# Fitting a helical minibinder to a nitrogen regulatory protein

This site on the nitrogen regulatory protein poses a problem of mixed chemistry. Leucines and isoleucines offer nonpolar surface to bury, but they lie among arginines, lysines, histidines and aspartates. A binder must cover the former while leaving the latter with water or suitable partners.

Target sequence: MKEKAADHGGLFAYYMKLSVKDAALFLSVSPETVYRWVKQEEIPYHTVNDQLRFNRAELLEWATARSLEVSPDLFVPHESALSALPTVSQALTAGGIAYGVPGGSQAEVLHKVVGLMKLPSEVDRDYLYQVLLAREGLGSTGIGDGIAIPHVRNPLVLHVTQPSITLCFLASPIDFHALDGKPVNTLFTLISPTVKTHLHLLSWLSYALRNPVFKEAVKRQAPCEELMARLAAAEAAVGR

Starting binder, 77 residues: SGRYDERALNFVRFFRADLSDIRRDDPEEDRDRVKDLAEFGIDIARRVIESYRREGGSPRVIRRLEEFIEELERILQ

Backbone model:
């Protein structure tokens, strides 16, 4: 008789499903290699009931950061399903802008953000939250000036069909472990169906945030209409 | 201070991985994205160095960030 994973604490135990053999299969290496990486403290692992366990999302982010191939292959939408790469303006229109988002910690805020995002019903919000949080744990997306850009390294794991940027202004600045050591009050949460679209939006958002008129409007937490107008102008100003 | 060191080194590692993903897929069509991301990485790294110098942070981490900036500047050439 097979017991359910709930015996290990519900949702967390569910996400800690992978054994050493499963991790080895996922990473396309031998179990001996996985044991070696654990011994050397190079791979993210956990100990549950004296057994090594791995979180799939953490392994994927870790492997992607090291440029390792992973298996199994994920089915993803074809790039041609998007007839043209989206602008930041289009992505932000799709994701929306929220003000006064509550939360006192990085985890609380990310949980609130995932809850308010405009996502199709088939998207697993608990999984998205765990992947975003795992990405932050590997190294913050807080880039300075009170801004963070929560995202995943490999967007294919999200199984979304539409790109979006959800802009959230926090009720209070929080410690987001930003690279400049300052609190964060502004999150641009980026999701995308493909790697190409993801990197396109990241590069274009970074370019827009260098525009002083748009950046000042973001720092003021300007009304939605002003933010959209300033963003559109920033995108048009230099032909990008 | 050790916490900030780890964040700075992880920034370099993950940013390098982002650029590698673009360059591997289609470097000719992705040239503008590579340049925009390289400029972005340089801007961030300079801010981190400035914060480190202001707060008396590790000179070794500053040097690694300076080396990373040099790497990105070569990509922009």
């Amino acid at each position: 008789m097979k017991e359910k994973a709930a015996d290990h604490g519900g949702l967390f135990a569910y996400y800690m499903k992978l054994s050493v053999k499963d991790a080895a299969l996922f990473l396309s290496v031998s179990p001996e290699t996985v044991y070696r990486w654990v011994k050397q403290e190079e791979i993210p692992y956990h100990t549950v009931n004296d057994q090594l366990r791995f979180n799939r999302a953490e392994l994927l982010e870790w492997a992607t950061a090291r440029s390792l191939e992973v298996s199994p292959d994920l089915f993803v939408p074809h790039e041609s399903a998007l007839s043209a790469l989206p602008t930041v303006s289009q992505a932000l229109t799709a994701g929306g802008i929220a003000y006064g988002v509550p939360g006192g910690s990085q985890a609380e805020v990310l949980h609130k953000v995932v809850g308010l995002m405009k996502l199709p019903s088939e998207v697993d919000r608990d999984y998205l939250y765990q992947v975003l949080l795992a990405r932050e744990g590997l190294g913050s997306t807080g880039i300075g000036d009170g801004i963070a850009i929560p995202h995943v390294r490999n967007p294919l794991v999200l199984h979304v069909t539409q790109p979006s940027i959800t802009l959230c202004f926090l009720a209070s600045p929080i410690d987001f472990h930003a690279l400049d050591g300052k609190p964060v009050n502004t999150l641009f949460t980026l999701i995308s169906p493909t790697v190409k679209t993801h990197l396109h939006l990241l590069s274009w958002l970074s370019y827009a945030l260098r525009n002083p008129v748009f950046k000042e409007a973001v720092k003021r937490q300007a009304p939605c209409e002003e933010l959209m107008a300033r963003l559109a102008a920033a995108e048009a100003a230099v032909g990008r | 201070s050790g916490r900030y060191d780890e964040r700075a080194l992880n920034f370099v590692r993950f940013f390098r991985a982002d650029l590698s993903d673009i360059r591997r897929d289609d470097p000719e069509e992705d040239r503008d994205r590579v340049k925009d991301l390289a400029e972005f990485g340089i801007d961030i790294a300079r801010r981190v160095i400035e914060s480190y110098r202001r707060e008396g942070g590790s000179p070794r981490v500053i040097r690694r960030l300076e080396e990373f900036i040099e790497e990105l500047e070569r990509i922009l050439q």

All structures and outcomes here come from computation, and none is a measurement.

Two binder helices form most of the starting interface. Helix 1 presents R7, F11 and F14 to target H177, L179 and L138, respectively, and pairs D18 and D21 with target R153. Helix 2 sets L37 against target L202, and F40 and I44 against target I143. Each design is compared with the parent sequence, meaning the best one so far.

## Design 1: L37I

Binder L37, in helix 2, rests against target L202 and S203. With isoleucine there, predicted affinity decreases. No reliable pose emerges to show new contacts. Isoleucine has the same volume as leucine but branches nearer the backbone, so shape may matter here as well as hydrophobicity.

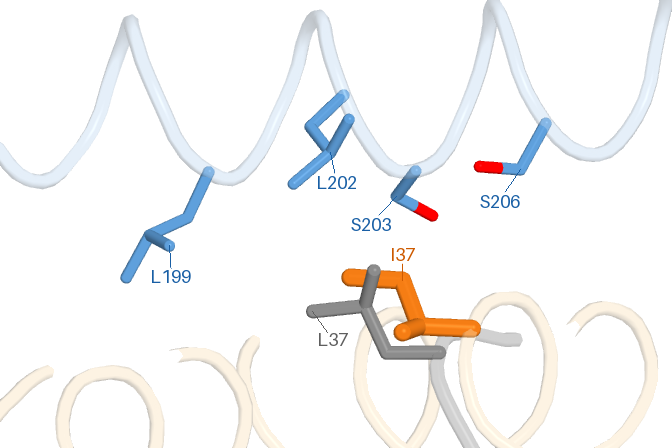
L37I near target L199, L202, S203 and S206, with the old side chain gray, the new one orange and target residues blue. The close-ups each come from a single predicted structure, whose polar contacts are dashed; only those that persist from model to model count as bonds in the text.

## Design 2: F40S

The ring of binder F40, in helix 2, lies on target I143 and S206. Serine is predicted to diminish binding, and the binder's placement becomes uncertain. A small polar side chain probably leaves bare the surface that the ring covers.

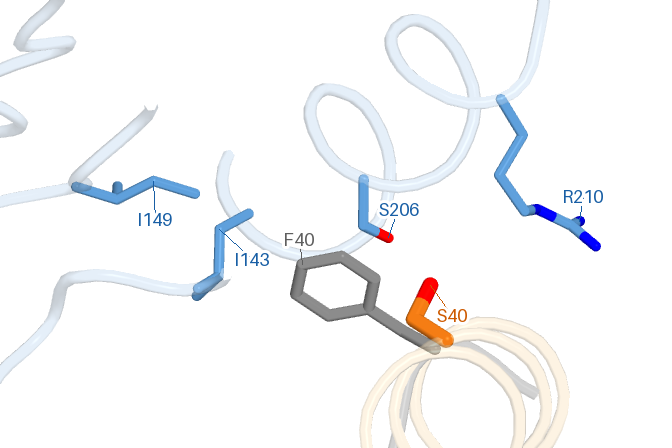
F40S laid onto the parent's pose, with target I143, I149, S206 and R210.

## Design 3: F14M+D18R

In helix 1, binder F14 touches target A65 and L138, while binder D18 forms a salt bridge with target R153. The pair of edits is computed to be unfavorable and yields no dependable complex. The new arginine may repel R153, and methionine may replace the ring poorly, but these effects cannot be separated.

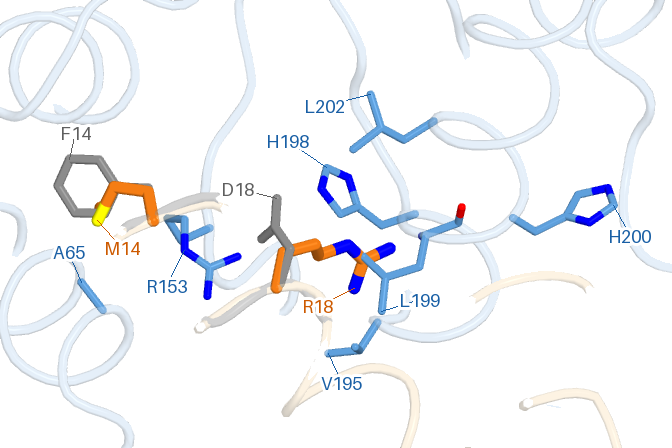
F14M+D18R overlaid on the parent's pose, near target residues including A65, R153 and L199.

## Design 4: R7L

Binder R7, in helix 1, leans on target H177 and hydrogen bonds to its side chain and backbone. The calculation disfavors leucine and leaves its contacts unresolved. A leucine side chain cannot donate hydrogen bonds, which plausibly contributes to the loss.

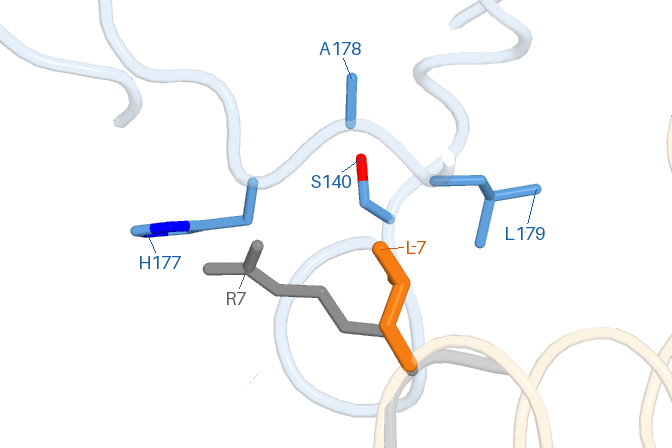
R7L placed on the parent's pose beside target S140, H177, A178 and L179.

## Design 5: R24T+F40L

Binder R24, in helix 1, has no lasting contact with the target, whereas binder F40 covers target I143 and S206. Predicted affinity decreases, with no well-defined binding mode. Leucine may be too small to stand in for the ring, although an indirect effect of R24T remains possible.

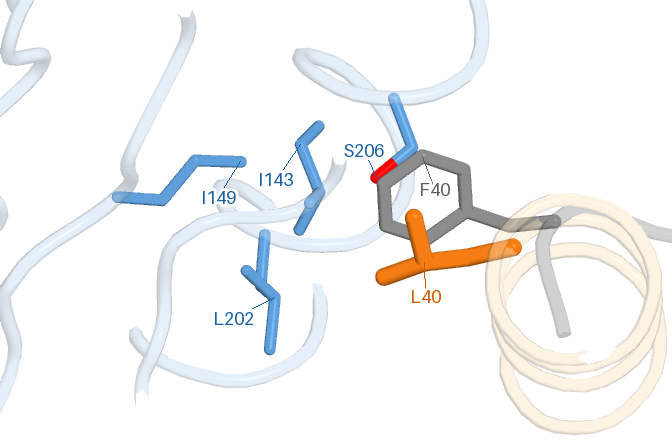
F40L with target I143, I149, L202 and S206.

## Design 6: R7K+F40V

These edits keep the charge of binder R7, the partner of target H177, and the nonpolar character of binder F40, which meets target I143 and S206. Together they are predicted to be damaging. The pose is unreliable, but lysine lacks arginine's hydrogen-bonding geometry and valine lacks phenylalanine's reach, so either could be responsible.

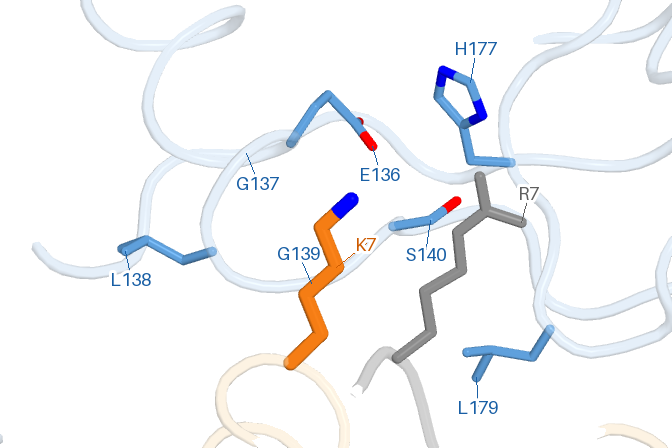
R7K near target residues including G137, L138, H177 and L179.

## Design 7: R47E+S51M

In helix 2, binder R47 makes a salt bridge with target D145 while lying near the like charge of target K215. Binder S51 only grazes target D180. The combination is computed to be unfavorable, and no clear arrangement results. Glutamate might lose more beside D145 than it gains near K215, though methionine's share is unknown.

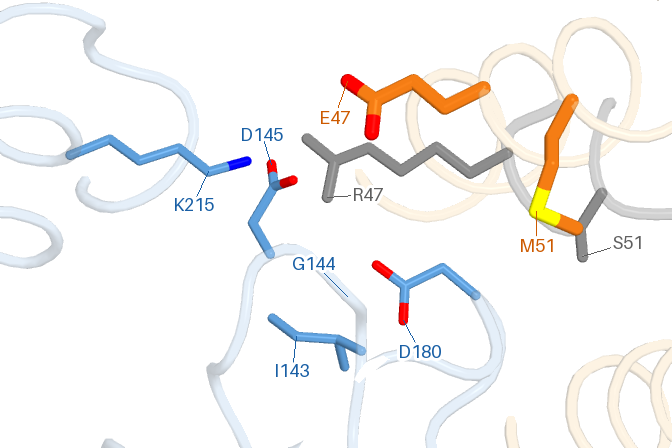
R47E+S51M with target I143, G144, D145, D180 and K215.

## Design 8: R47K

Here binder R47, paired with target D145 and close to target K215, is edited alone. Lysine is predicted to boost binding, and R47K enters the parent sequence.

K47 keeps the salt bridge and also packs against D145, with K215 still nearby. Binder S51 now settles against target D180. The slimmer side chain may let this end of the helix fit more closely.

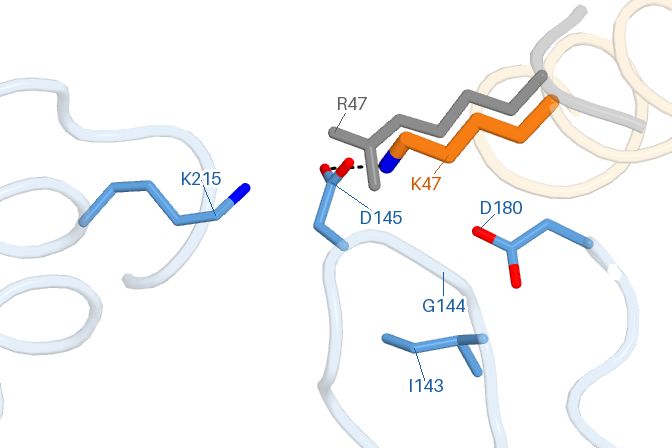
R47K among target I143, G144, D145, D180 and K215.

## Design 9: N10D+F40M

In the new parent, binder N10 in helix 1 hydrogen bonds to the backbone of target L138, and binder F40 contacts target I143, I149 and S206. Predicted affinity decreases sharply, and the new contacts cannot be assigned. Aspartate lacks asparagine's donor group, and methionine replaces a flat ring with a flexible chain. Either change, or both, could account for the result.

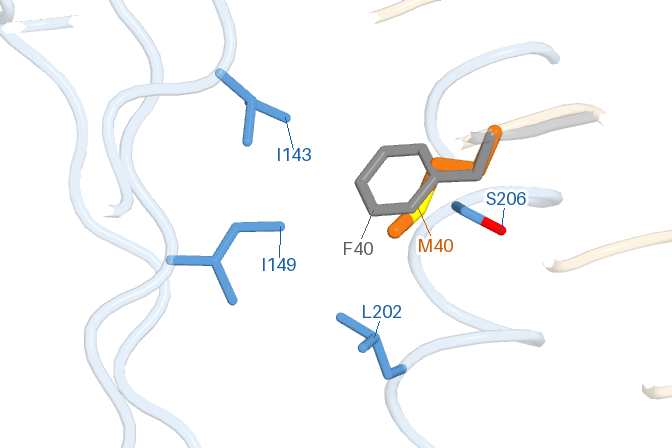
F40M superimposed on the parent's pose, with target I143, I149, L202 and S206.

## Design 10: F14E+F40L

Binder F14 now lies against target R135, L138 and R153, and binder F40 against target I143, I149 and S206. Replacing both rings is strongly disfavored by the calculation, which finds no trustworthy pose. Glutamate could in principle pair with the arginines, but any such attraction apparently fails to offset the combined loss of packing.

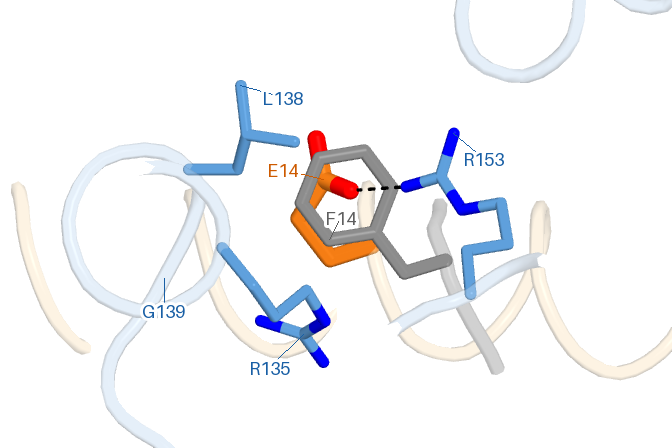
F14E beside target R135, L138, G139 and R153.

## Design 11: R13A

Binder R13 sits in helix 1 without a consistent target partner. Alanine is predicted to be highly damaging, leaving the complex poorly defined. The contacts do not explain this result, which warns against assuming that a residue without them is free to change.

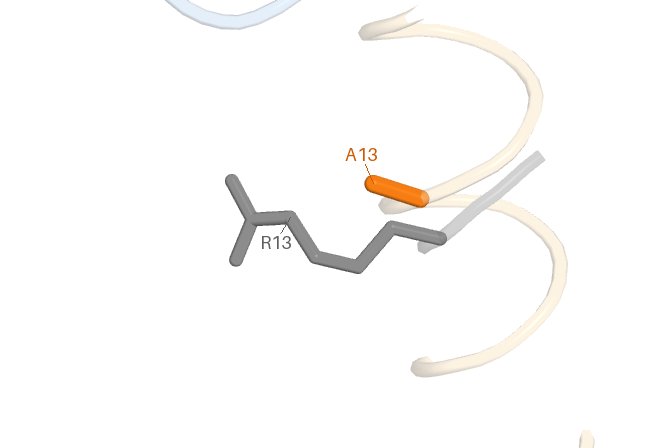
R13A, with no target residue close enough to be drawn.

## Design 12: L37Q+I44Y

In helix 2, binder L37 meets target L202 and S203, and binder I44 meets target I143. The edits are predicted to diminish binding greatly. Without a credible pose, the reasons are conjecture: glutamine may bury an unpaired amide, and tyrosine may crowd a space suited to isoleucine.

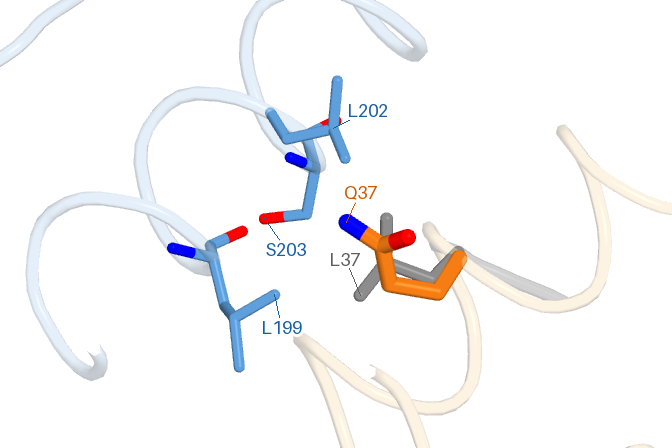
L37Q laid onto the parent's pose near target L199, L202 and S203.

## Design 13: D18Y

In the parent sequence, binder D18 in helix 1 touches target L199. Tyrosine is computed to be unfavorable.

Yet Y18 hydrogen bonds to target H151 and H198 and packs against both, as well as L199 and L202. Binder Y4 also gains contact with target G181. These additions do not explain the decline, though losing a negative charge near target R153 might, consistent with the design containing D18R.

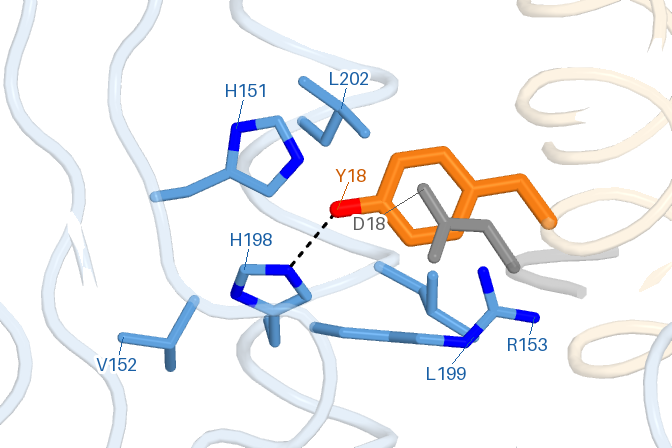
D18Y surrounded by target H151, V152, R153, H198, L199 and L202.

## Design 14: E39Q+V48F

In helix 2, binder E39 lies along target R210 and forms a salt bridge with it, while binder V48 touches target L179. With both edited, predicted affinity decreases.

Q39 still touches R210 but loses the salt bridge, F48 stays on L179, and binder D36 gains a hydrogen bond to target S203. The cost could come from the missing charge, the added bulk, or both.

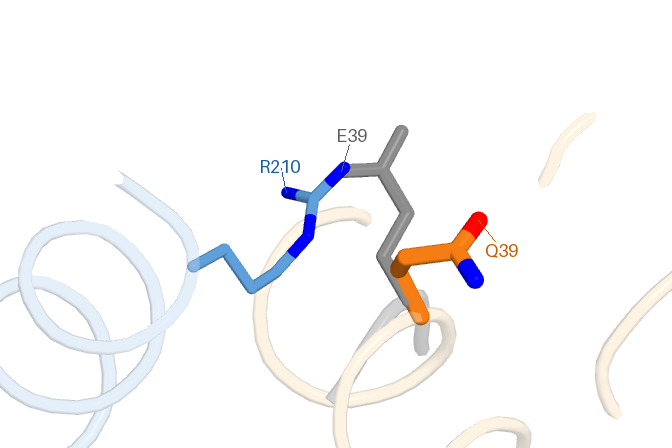
E39Q next to target R210.

## Design 15: K47I

Binder K47 packs and pairs with target D145, near target K215. Isoleucine is predicted to be tolerated, with essentially no change, and the parent sequence keeps lysine.

I47 contacts target D180 instead. New packing and relief from repulsion by K215 may balance the lost salt bridge. This suggests that lysine's earlier advantage over arginine reflects fit more than charge.

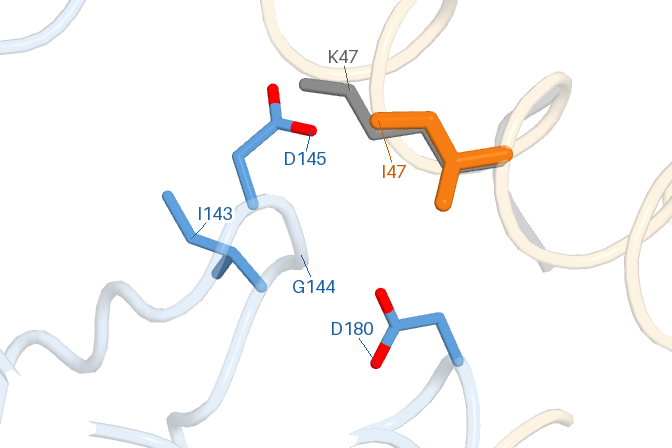
K47I with target I143, G144, D145 and D180.

## Design 16: A8D+V48A

Binder A8, in helix 1, just brushes target L179, and binder V48, in helix 2, rests on the same leucine. Predicted affinity increases greatly, and both edits are carried forward.

D8 and A48 both pack against L179, and the binder shifts. Binder Y4 now touches target H177, while binder R7 gives up its packing there to lie against target G137 and hydrogen bond to its backbone. A smaller residue at 48 and a larger one at 8 may reseat the helices around L179, but neither edit is tested alone.

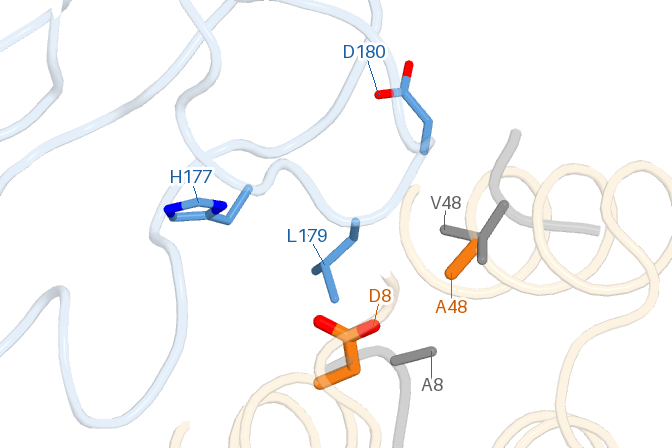
A8D+V48A near target H177, L179 and D180.

## The resulting sequence

The best design overall is A8D+R47K+V48A. Its predicted binding is far better than that of the start, and its interface is modelled with confidence.

Final sequence: SGRYDERDLNFVRFFRADLSDIRRDDPEEDRDRVKDLAEFGIDIARKAIESYRREGGSPRVIRRLEEFIEELERILQ

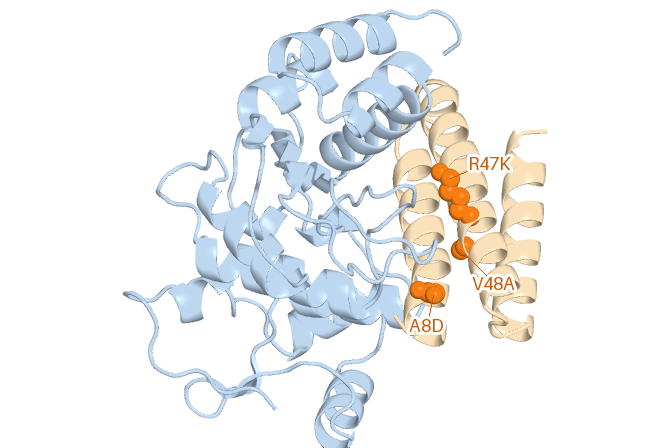
The whole final complex, with the target pale blue, the binder pale orange and side chains that differ from the start as orange spheres.

## What this target wants from a binder

The predictions favor a nonpolar core of particular shapes: binder L37 on target L202, F40 on target I143 and I149, and F14 on target L138. Single edits support the first two, while the evidence for F14 comes from paired edits. Binder F11 and I44 pack against target L179, where aspartate at 8 together with a small alanine at 48 is favored.

Around this core, the favored model matches binder acids to target arginines: D18 and D21 with R153, E39 with R210, and D36 with R210 and R240. Binder R7 and N10 supply hydrogen bonds to the target backbone at G137 and L138. At binder position 47, lysine is preferred to arginine, and isoleucine does about as well as lysine.

The calculations argue against shrinking F40, changing the branching of L37, or swapping R7 for leucine, R13 for alanine or D18 for tyrosine. Extra contacts alone do not ensure better predicted binding at this site.